The site on this target, a DUF4279 domain-containing protein from Pseudomonadota, poses a problem of mixed chemistry. Its loops offer greasy side chains and backbone groups, while the helices beside them carry acids and amides. A binder has to cover the nonpolar surface without leaving polar groups stripped of water and unpaired.

Target sequence: MAVIGRTKATLRVSGDDLLPEDITNSLGGFPTHAQMRGEEIKTPSGKARVAKFGMWRLSATEQEPGDLDYQVSEILDQLTNNLDAWQELADNYKIDLYCGIFMESDMEGISLSPESLQKLGERNILLDLDIYGPDEAD

The binder is a nanobody, numbered sequentially along its chain, and it starts as: EVQLVESGGGLVQPGRSLTLSCAASGSTIDFKSQGWYRQAPGKQRELVAAINKYGTTYADSVKGRFTISRDNAKNSIYLQMNSLRPEDTALYYCARGYQGEEPKIYWGQGTQVTVSS

Structure prediction before any mutation:
């Protein structure tokens, strides 16, 4: 059975002058994290840094075992289906789905359904995969 | 017309608790995303907590202290705020997202929470 140990998925909208409330209003849903360029952000290590660009992020619930199709649905169910709104965002910002894929063994596979791929593609969402072998930490 | 009404704010001492509530009226819209924001003087409005059918999300600064919940029968959401600190002082807004053809966020007028000795 080719089962991925766990997956993370985060929709990200980024741009130098991005205002997070504009993205929230355009998509009709709330981010899990957001930042504006010039904002001081405390890192996981406890040190502060200054954000170099604007970011709006909406993370799905981590899945164990991994399930990217569920995570795509979780994210997009919270956001507008109006493709013109998505096109307008894509004209002004970078949009990607950042996926962490954590393998339990050296040879595993993961799938995305045609429905998930269509939803990502028609919204101009770049699929960005970070794949970690069984001995790596996230 | 959708109206969001917050209540439960007030002046409290550090370490105490408050419960905020937000009722929606004037609509039968099924809001898929709902949350609480706050804005301290001179700062940007920030997300505090959000809830949807998949779960809840919290700002790092409130994790373990605040809990969002909902009661669909009363068309209401709640924010239980425990172990309040002076830095939690802010105007707290209820917000609900509409994901239709013209996506929109509905905002309440806000309820003030002041944590001071």
């Amino acid at each position: 059975m080719a089962v991925i140990g766990r997956t993370k998925a985060t929709l990200r909208v980024s741009g130098d002058d991005l205002l997070p409330e504009d993205i929230t209003n355009s998509l009709g849903g709330f981010p899990t994290h957001a930042q504006m360029r010039g904002e001081e952000i405390k890192t996981p290590s406890g040190k502060a840094r200054v954000a170099k660009f604007g970011m709006w992020r909406l993370s799905a619930t981590e899945q164990e075992p991994g399930d990217l199709d569920y995570q795509v649905s979780e994210i997009l169910d919270q956001l507008t289906n109006n493709l013109d709104a998505w096109q307008e965002l894509a004209d002004n910002y970078k949009i990607d789905l950042y996926c962490g894929i954590f393998m339990e063994s050296d040879m595993e596979g993961i799938s995305l359904s045609p429905e998930s791929l269509q939803k990502l593609g028609e919204r101009n969402i770049l699929l960005d995969l970070d794949i970690y072998g069984p001995d790596e930490a996230d | 017309e959708v109206q969001l009404v917050e209540s439960g704010g007030g002046l409290v001492q550090p370490g105490r608790s408050l419960t905020l509530s937000c009722a929606a009226s004037g609509s039968t819209i099924d809001f898929k995303s709902q949350g609480w924001y706050r804005q301290a003087p001179g700062k940007q409005r920030e997300l505090v907590a959000a809830i949807n059918k998949y779960g809840t999300t919290y700002a790092d600064s409130v994790k373990g202290r605040f809990t969002i919940s909902r009661d669909n029968a009363k068309n209401s959401i709640y924010l239980q705020m425990n172990s309040l600190r002076p830095e939690d002082t802010a105007l707290y807004y209820c917000a609900r997202g509409y994901q239709g053809e013209e996506p929109k966020i509905y905002w309440g007028q806000g309820t003030q929470v002041t944590v001071s000795s």

Every structure and binding outcome here is a computed prediction, and none comes from an experiment.

In the starting model, binder residues S33, Y37, A95 and I105 surround target F30. Of the binder's three variable loops, CDR2 meets the target helix running through Y70, E74, D77 and Q78, and CDR3 follows the target loop from L79 to N82. Framework R45 forms a salt bridge with target E21. Each step tests one binder mutation against the baseline, meaning the best design so far.

## Step 1: Y54->K

Y54->K may render the binder less potent than the baseline, by prediction. The CDR2 tyrosine rests against target Y70 and E74 and hydrogen-bonds to D77. Lysine gives these up to touch target A60, forming no salt bridge despite the nearby acids. A new contact between binder W107 and target E21 does not compensate, and tyrosine stays.

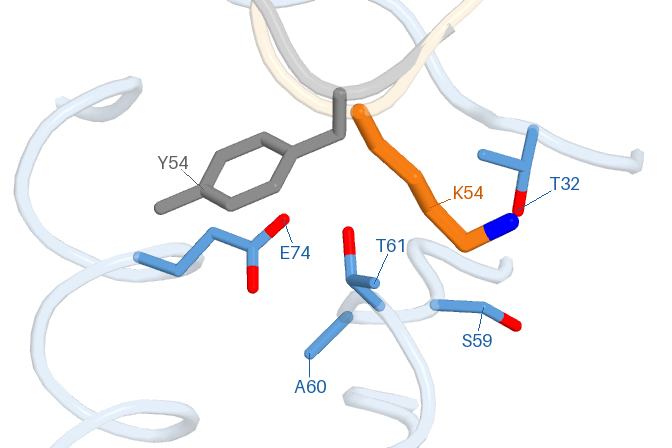
Y54->K near target A60 and E74, with the old binder laid onto the new pose, the old side chain in gray, the new in orange and target residues in blue. Dashes in these pictures mark polar contacts in a single prediction; a bond that most other predictions lack is treated as absent in the text.

## Step 2: Y54->R

All told, the Y54->R variant is predicted to bind more weakly. Arginine also abandons the tyrosine's partners, lying along target S59, A60 and T61. Positive charge appears to be a poor substitute for a well-seated ring, so the baseline stands.

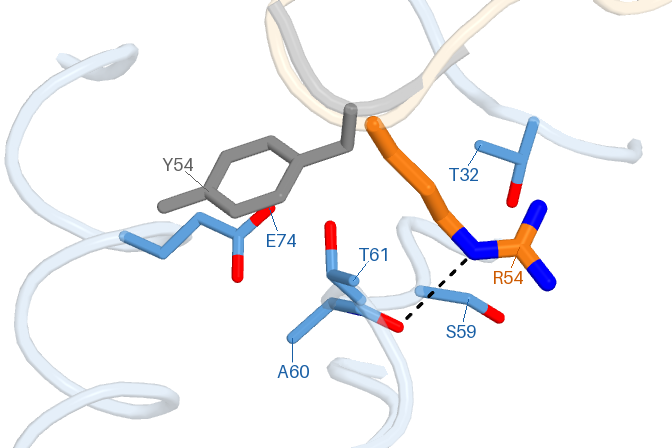
Y54->R near target S59, A60 and T61, with the old binder laid onto the new pose.

## Step 3: G35->E

With G35->E, predicted binding is essentially preserved. The CDR1 glycine only grazes target F30, whereas glutamate leans on it, and binder S33 gains a hydrogen bond to target Q78. However, binder Y37 and T57 lose their contacts with target F30 and T32, respectively. The changes may cancel, and the mutation is not kept.

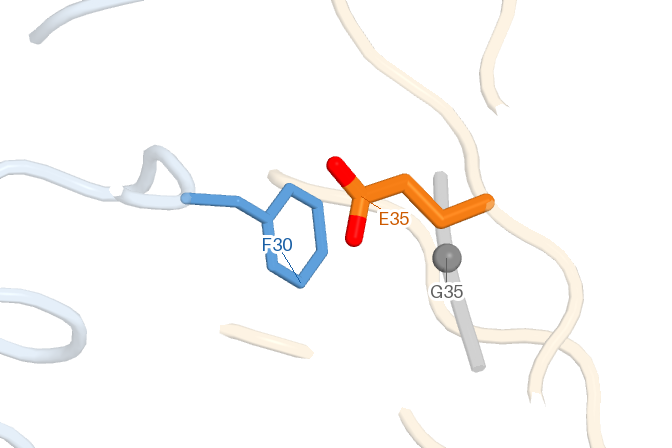
G35->E beside target F30.

## Step 4: G97->R

G97->R yields a binder expected to grip the target far less firmly. This CDR3 glycine brushes target G28 and F30. With arginine, the binder cannot be placed reliably, so there are no new contacts to interpret. Lack of room is a plausible cause, and glycine stays.

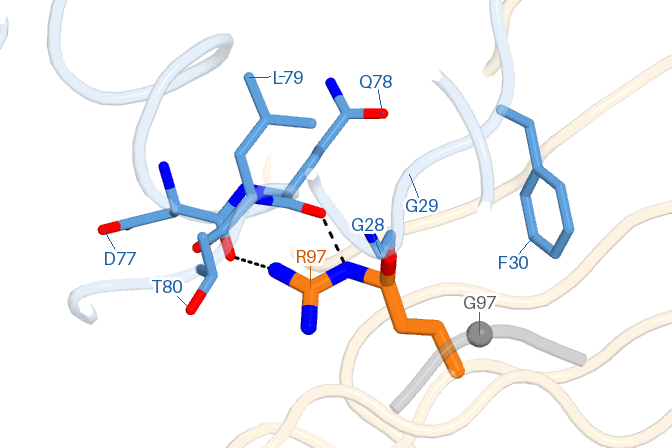
G97->R with target G28, F30 and Q78.

## Step 5: Q34->E

Q34->E may leave the binder about equal to the baseline in predicted potency. Both side chains at this CDR1 position hardly reach target F30. Binder L47, A50 and W107 pick up contacts with target P31, F30 and E21, respectively, but extra contacts need not mean a better design. The mutation is set aside.

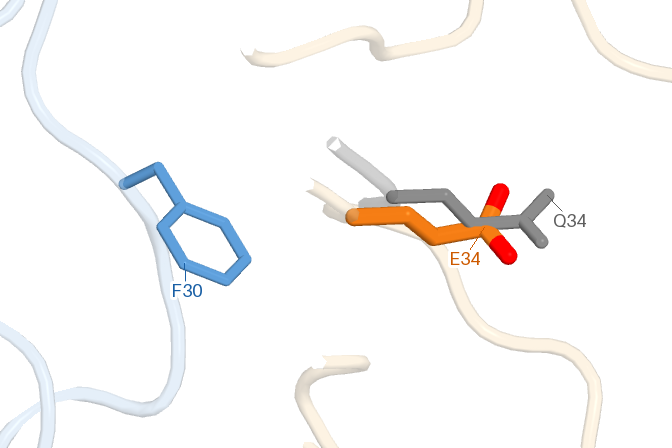
Q34->E near target F30.

## Step 6: R96->K

Overall, the R96->K variant binds much like the baseline in the model. The swap conserves a positive charge in CDR3, and either residue only skims target F30. With the interface unchanged, arginine remains.

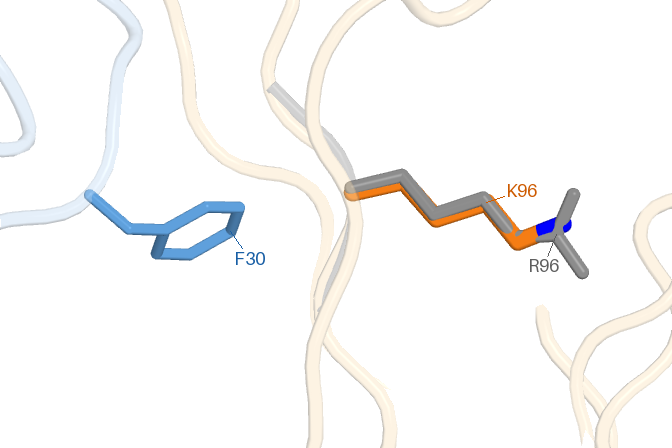
R96->K near target F30.

## Step 7: Q34->N

For Q34->N, computed binding is roughly preserved. The shorter amide is just as peripheral to target F30. Binder S33 gains a hydrogen bond to the backbone of target Q78, while binder P103 leaves target S26. This looks like an even trade, and the baseline holds.

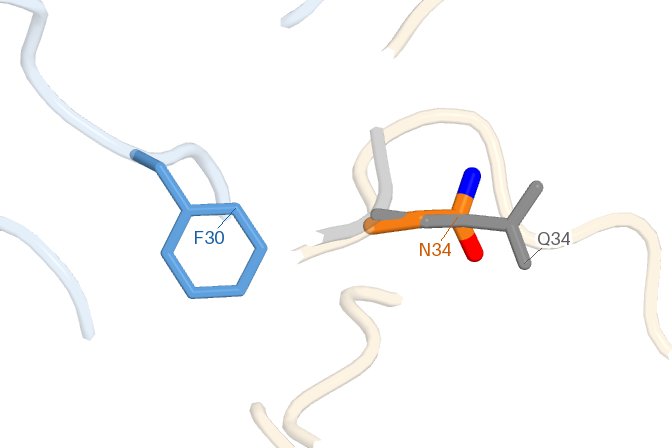
Q34->N near target F30.

## Step 8: N52->S

N52->S yields a binder predicted to grip the target more firmly. The CDR2 asparagine hydrogen-bonds to target Q78, and serine keeps the touch without the bond. Meanwhile, binder K32 forms a salt bridge with target D77, and framework L47 settles against target F30 and P31. The smaller residue may let the surrounding surfaces fit better, outweighing the lost bond. S52 joins the baseline.

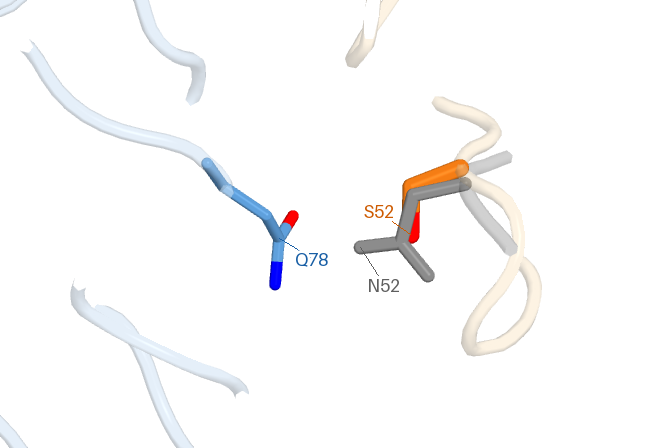
N52->S beside target Q78.

## Step 9: G97->Q

G97->Q may render the binder far less potent, according to the model. Where glycine sits lightly against target G28 and F30, glutamine gives no trustworthy bound arrangement. Because glutamine is neutral, bulk is a likelier explanation than charge for the result it shares with arginine. It is discarded.

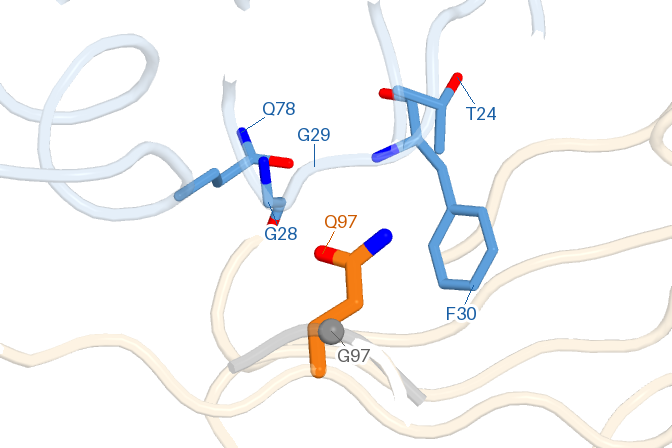
G97->Q with target G28, G29 and F30.

## Step 10: Q99->A

All told, the Q99->A variant is predicted to bind more strongly. The CDR3 glutamine hydrogen-bonds to the backbone of target G28 and Q78 and lies against Q78, L79 and T80. Alanine retains only the contact with target L79, so the contacts do not explain the gain. Perhaps immobilizing and dehydrating a long polar side chain costs more than its bonds repay. A99 is carried forward with S52.

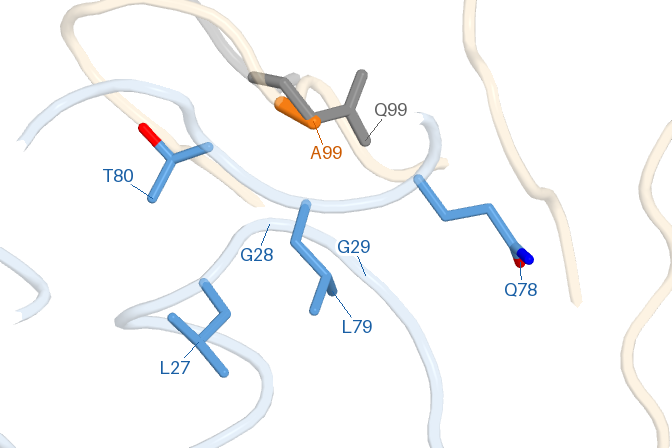
Q99->A among target G28, Q78, L79 and T80.

## Step 11: Y54->N

With Y54->N, predicted binding is sharply diminished. In this baseline, tyrosine spreads over target E74, D77 and Q78 and hydrogen-bonds to D77. Asparagine reaches only target E74, and the salt bridge from binder K32 to target D77 also disappears. The ring thus seems to support a neighboring interaction as well as its own, and it stays.

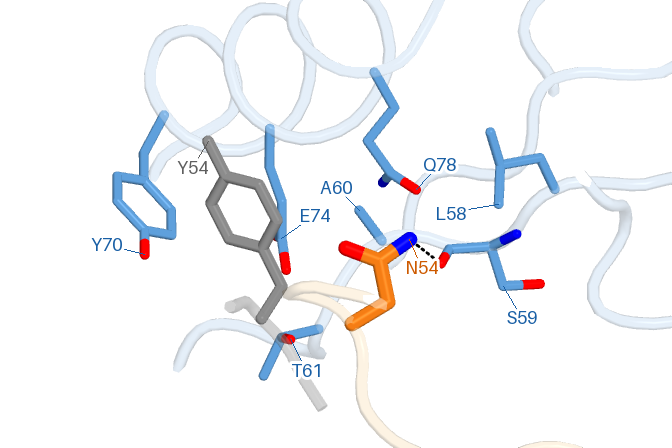
Y54->N near target Y70, E74 and Q78.

## Step 12: G35->Q

G35->Q gives a binder expected to grip about as firmly as the baseline. Glutamine makes fuller contact with target F30 than glycine does. Binder S33 shifts its packing from target F30 to G29 and bonds to the F30 backbone, while binder Y54 reaches target Y70. Against that, binder K32 loses its salt bridge and binder Q44 leaves target M36. As with glutamate, contacts are reshuffled without evident benefit, so glycine remains.

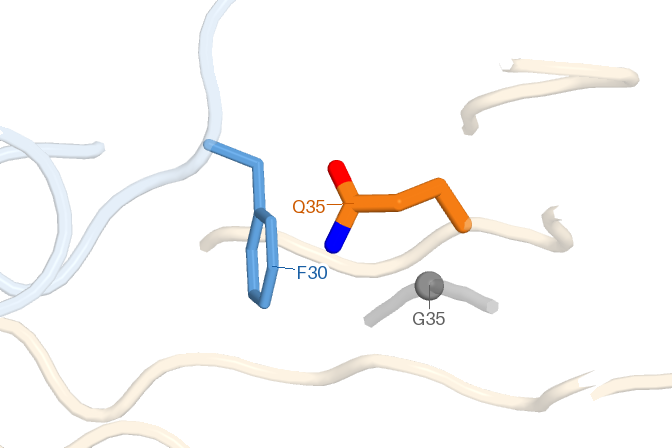
G35->Q beside target F30.

## Step 13: G97->N

G97->N is predicted to render the binder far less potent. Unlike glycine, asparagine hydrogen-bonds to the backbone of target G28 and Q78 and presses on F30. Binder S33 also gains a bond to target Q78, and binder L47 moves from target P31 to T32. Yet binder Y54 loses its bond to target D77, and binder Q44 parts from target M36. Accommodating a side chain here may strain the wider interface, however attractive its local bonds look. The baseline is unchanged.

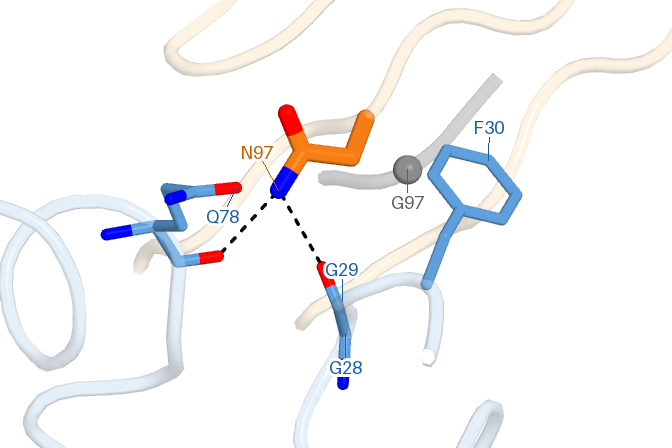
G97->N among target G28, G29, F30 and Q78.

## Step 14: Y54->Q

On balance, the Y54->Q variant binds far more weakly in the model. Glutamine touches target E74 and hydrogen-bonds to Q78 and the S59 backbone. Target D77, however, loses both the tyrosine's bond and its salt bridge with binder K32. A flexible amide apparently cannot replace the ring and its hydroxyl, so tyrosine is retained.

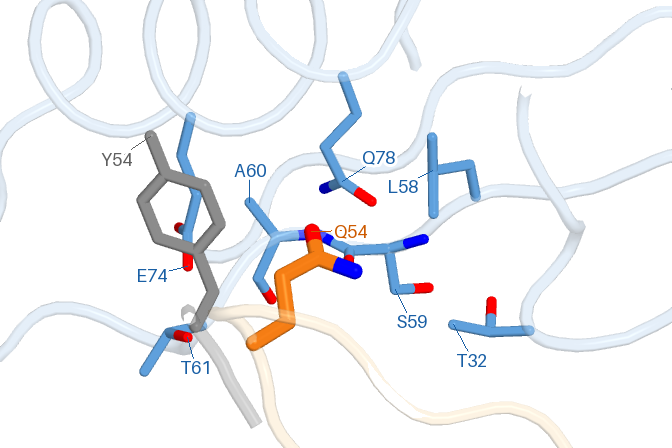
Y54->Q near target S59, E74 and Q78.

## Step 15: Q34->S

For Q34->S, predicted binding is enhanced. Serine, like glutamine, scarcely meets target F30, but binder Y37 gains contact with target E21, and the contact between binder S52 and target Q78 reappears. The effect is probably indirect. Since glutamate and asparagine make little difference on the starting design, a still smaller residue may help CDR1 settle. S34 joins S52 and A99 in the baseline.

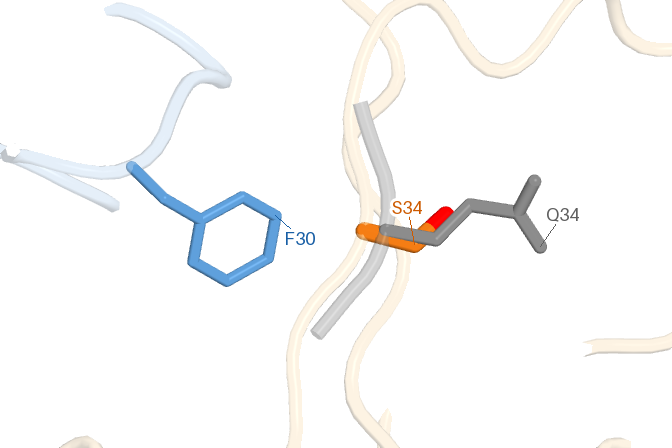
Q34->S near target F30.

## Step 16: Y54->N

Y54->N, now tested alongside S34, yields a binder expected to grip less firmly. Again asparagine keeps only target E74 of the tyrosine's partners, and binder K32 loses its bridge to target D77. The penalty is smaller than in step 11, though the contacts do not show why. Tyrosine stays.

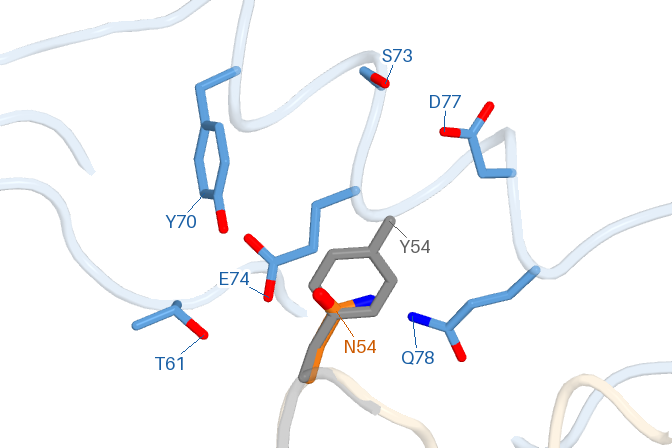
Y54->N near target E74, D77 and Q78.

## Step 17: P103->R

P103->R may leave the binder less potent, by prediction. Arginine keeps the CDR3 proline's contacts with target S26 and T80, adding A85 and a salt bridge to E88. Binder A50 reaches target F30, and binder W107 bonds to target N25. However, binder K32 and S52 come away from target Q78, and binder Y37 from target E21. Proline's rigidity may hold the loop in a shape worth more than the added charge pair, and the mutation is dropped.

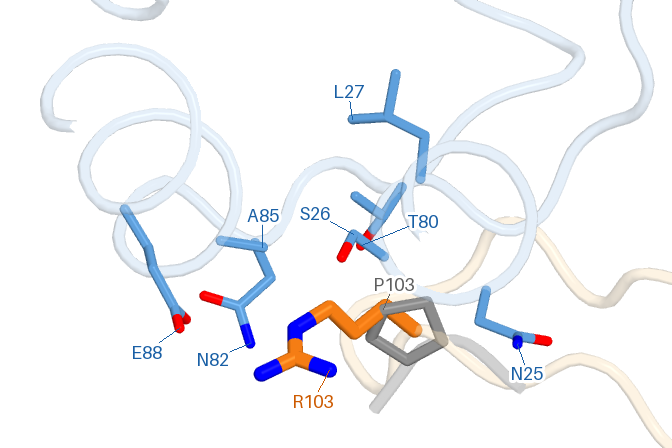
P103->R among target S26, T80, A85 and E88.

## What the target wants

The best design combines Q34->S, N52->S and Q99->A. It has a confidently modelled interface and is predicted to bind far better than the start.

Its sequence is: EVQLVESGGGLVQPGRSLTLSCAASGSTIDFKSSGWYRQAPGKQRELVAAISKYGTTYADSVKGRFTISRDNAKNSIYLQMNSLRPEDTALYYCARGYAGEEPKIYWGQGTQVTVSS

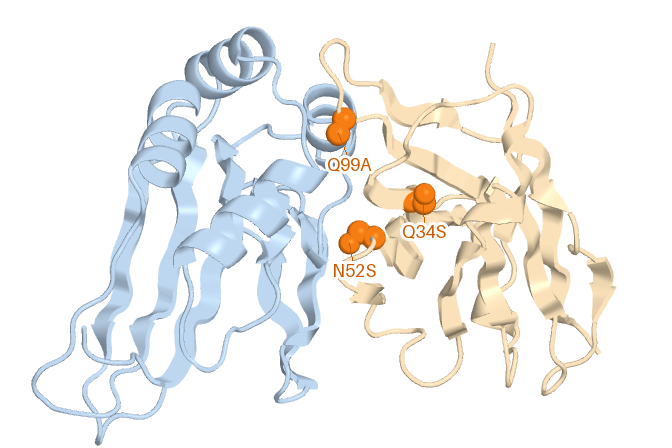
The whole final complex, with the target in pale blue, the binder in pale orange and the side chains changed by Q34->S, N52->S and Q99->A as orange spheres.

The predictions favor a binder that encloses target F30 with S33 and the largely nonpolar Y37, L47, A95 and I105. Around this center, binder K32 and R45 pair with target D77 and E21, and the backbone of binder G100 and E101 bonds to target T80 and N82. These roles come from the modelled structure and are not tested by mutation.

Among the binder positions tested, the predictions favor tyrosine at 54 against the acidic helix, glycine at 97 and proline over arginine at 103. They also favor small residues nearby: serine at 34 and 52, and alanine at 99. Positions 35 and 96 tolerate the replacements tried without improving. The changes to avoid are added bulk at 97 and basic or amide side chains at 54. More generally, the predictions reward overall fit, and a new hydrogen bond or salt bridge counts for little when it comes with losses elsewhere in the interface.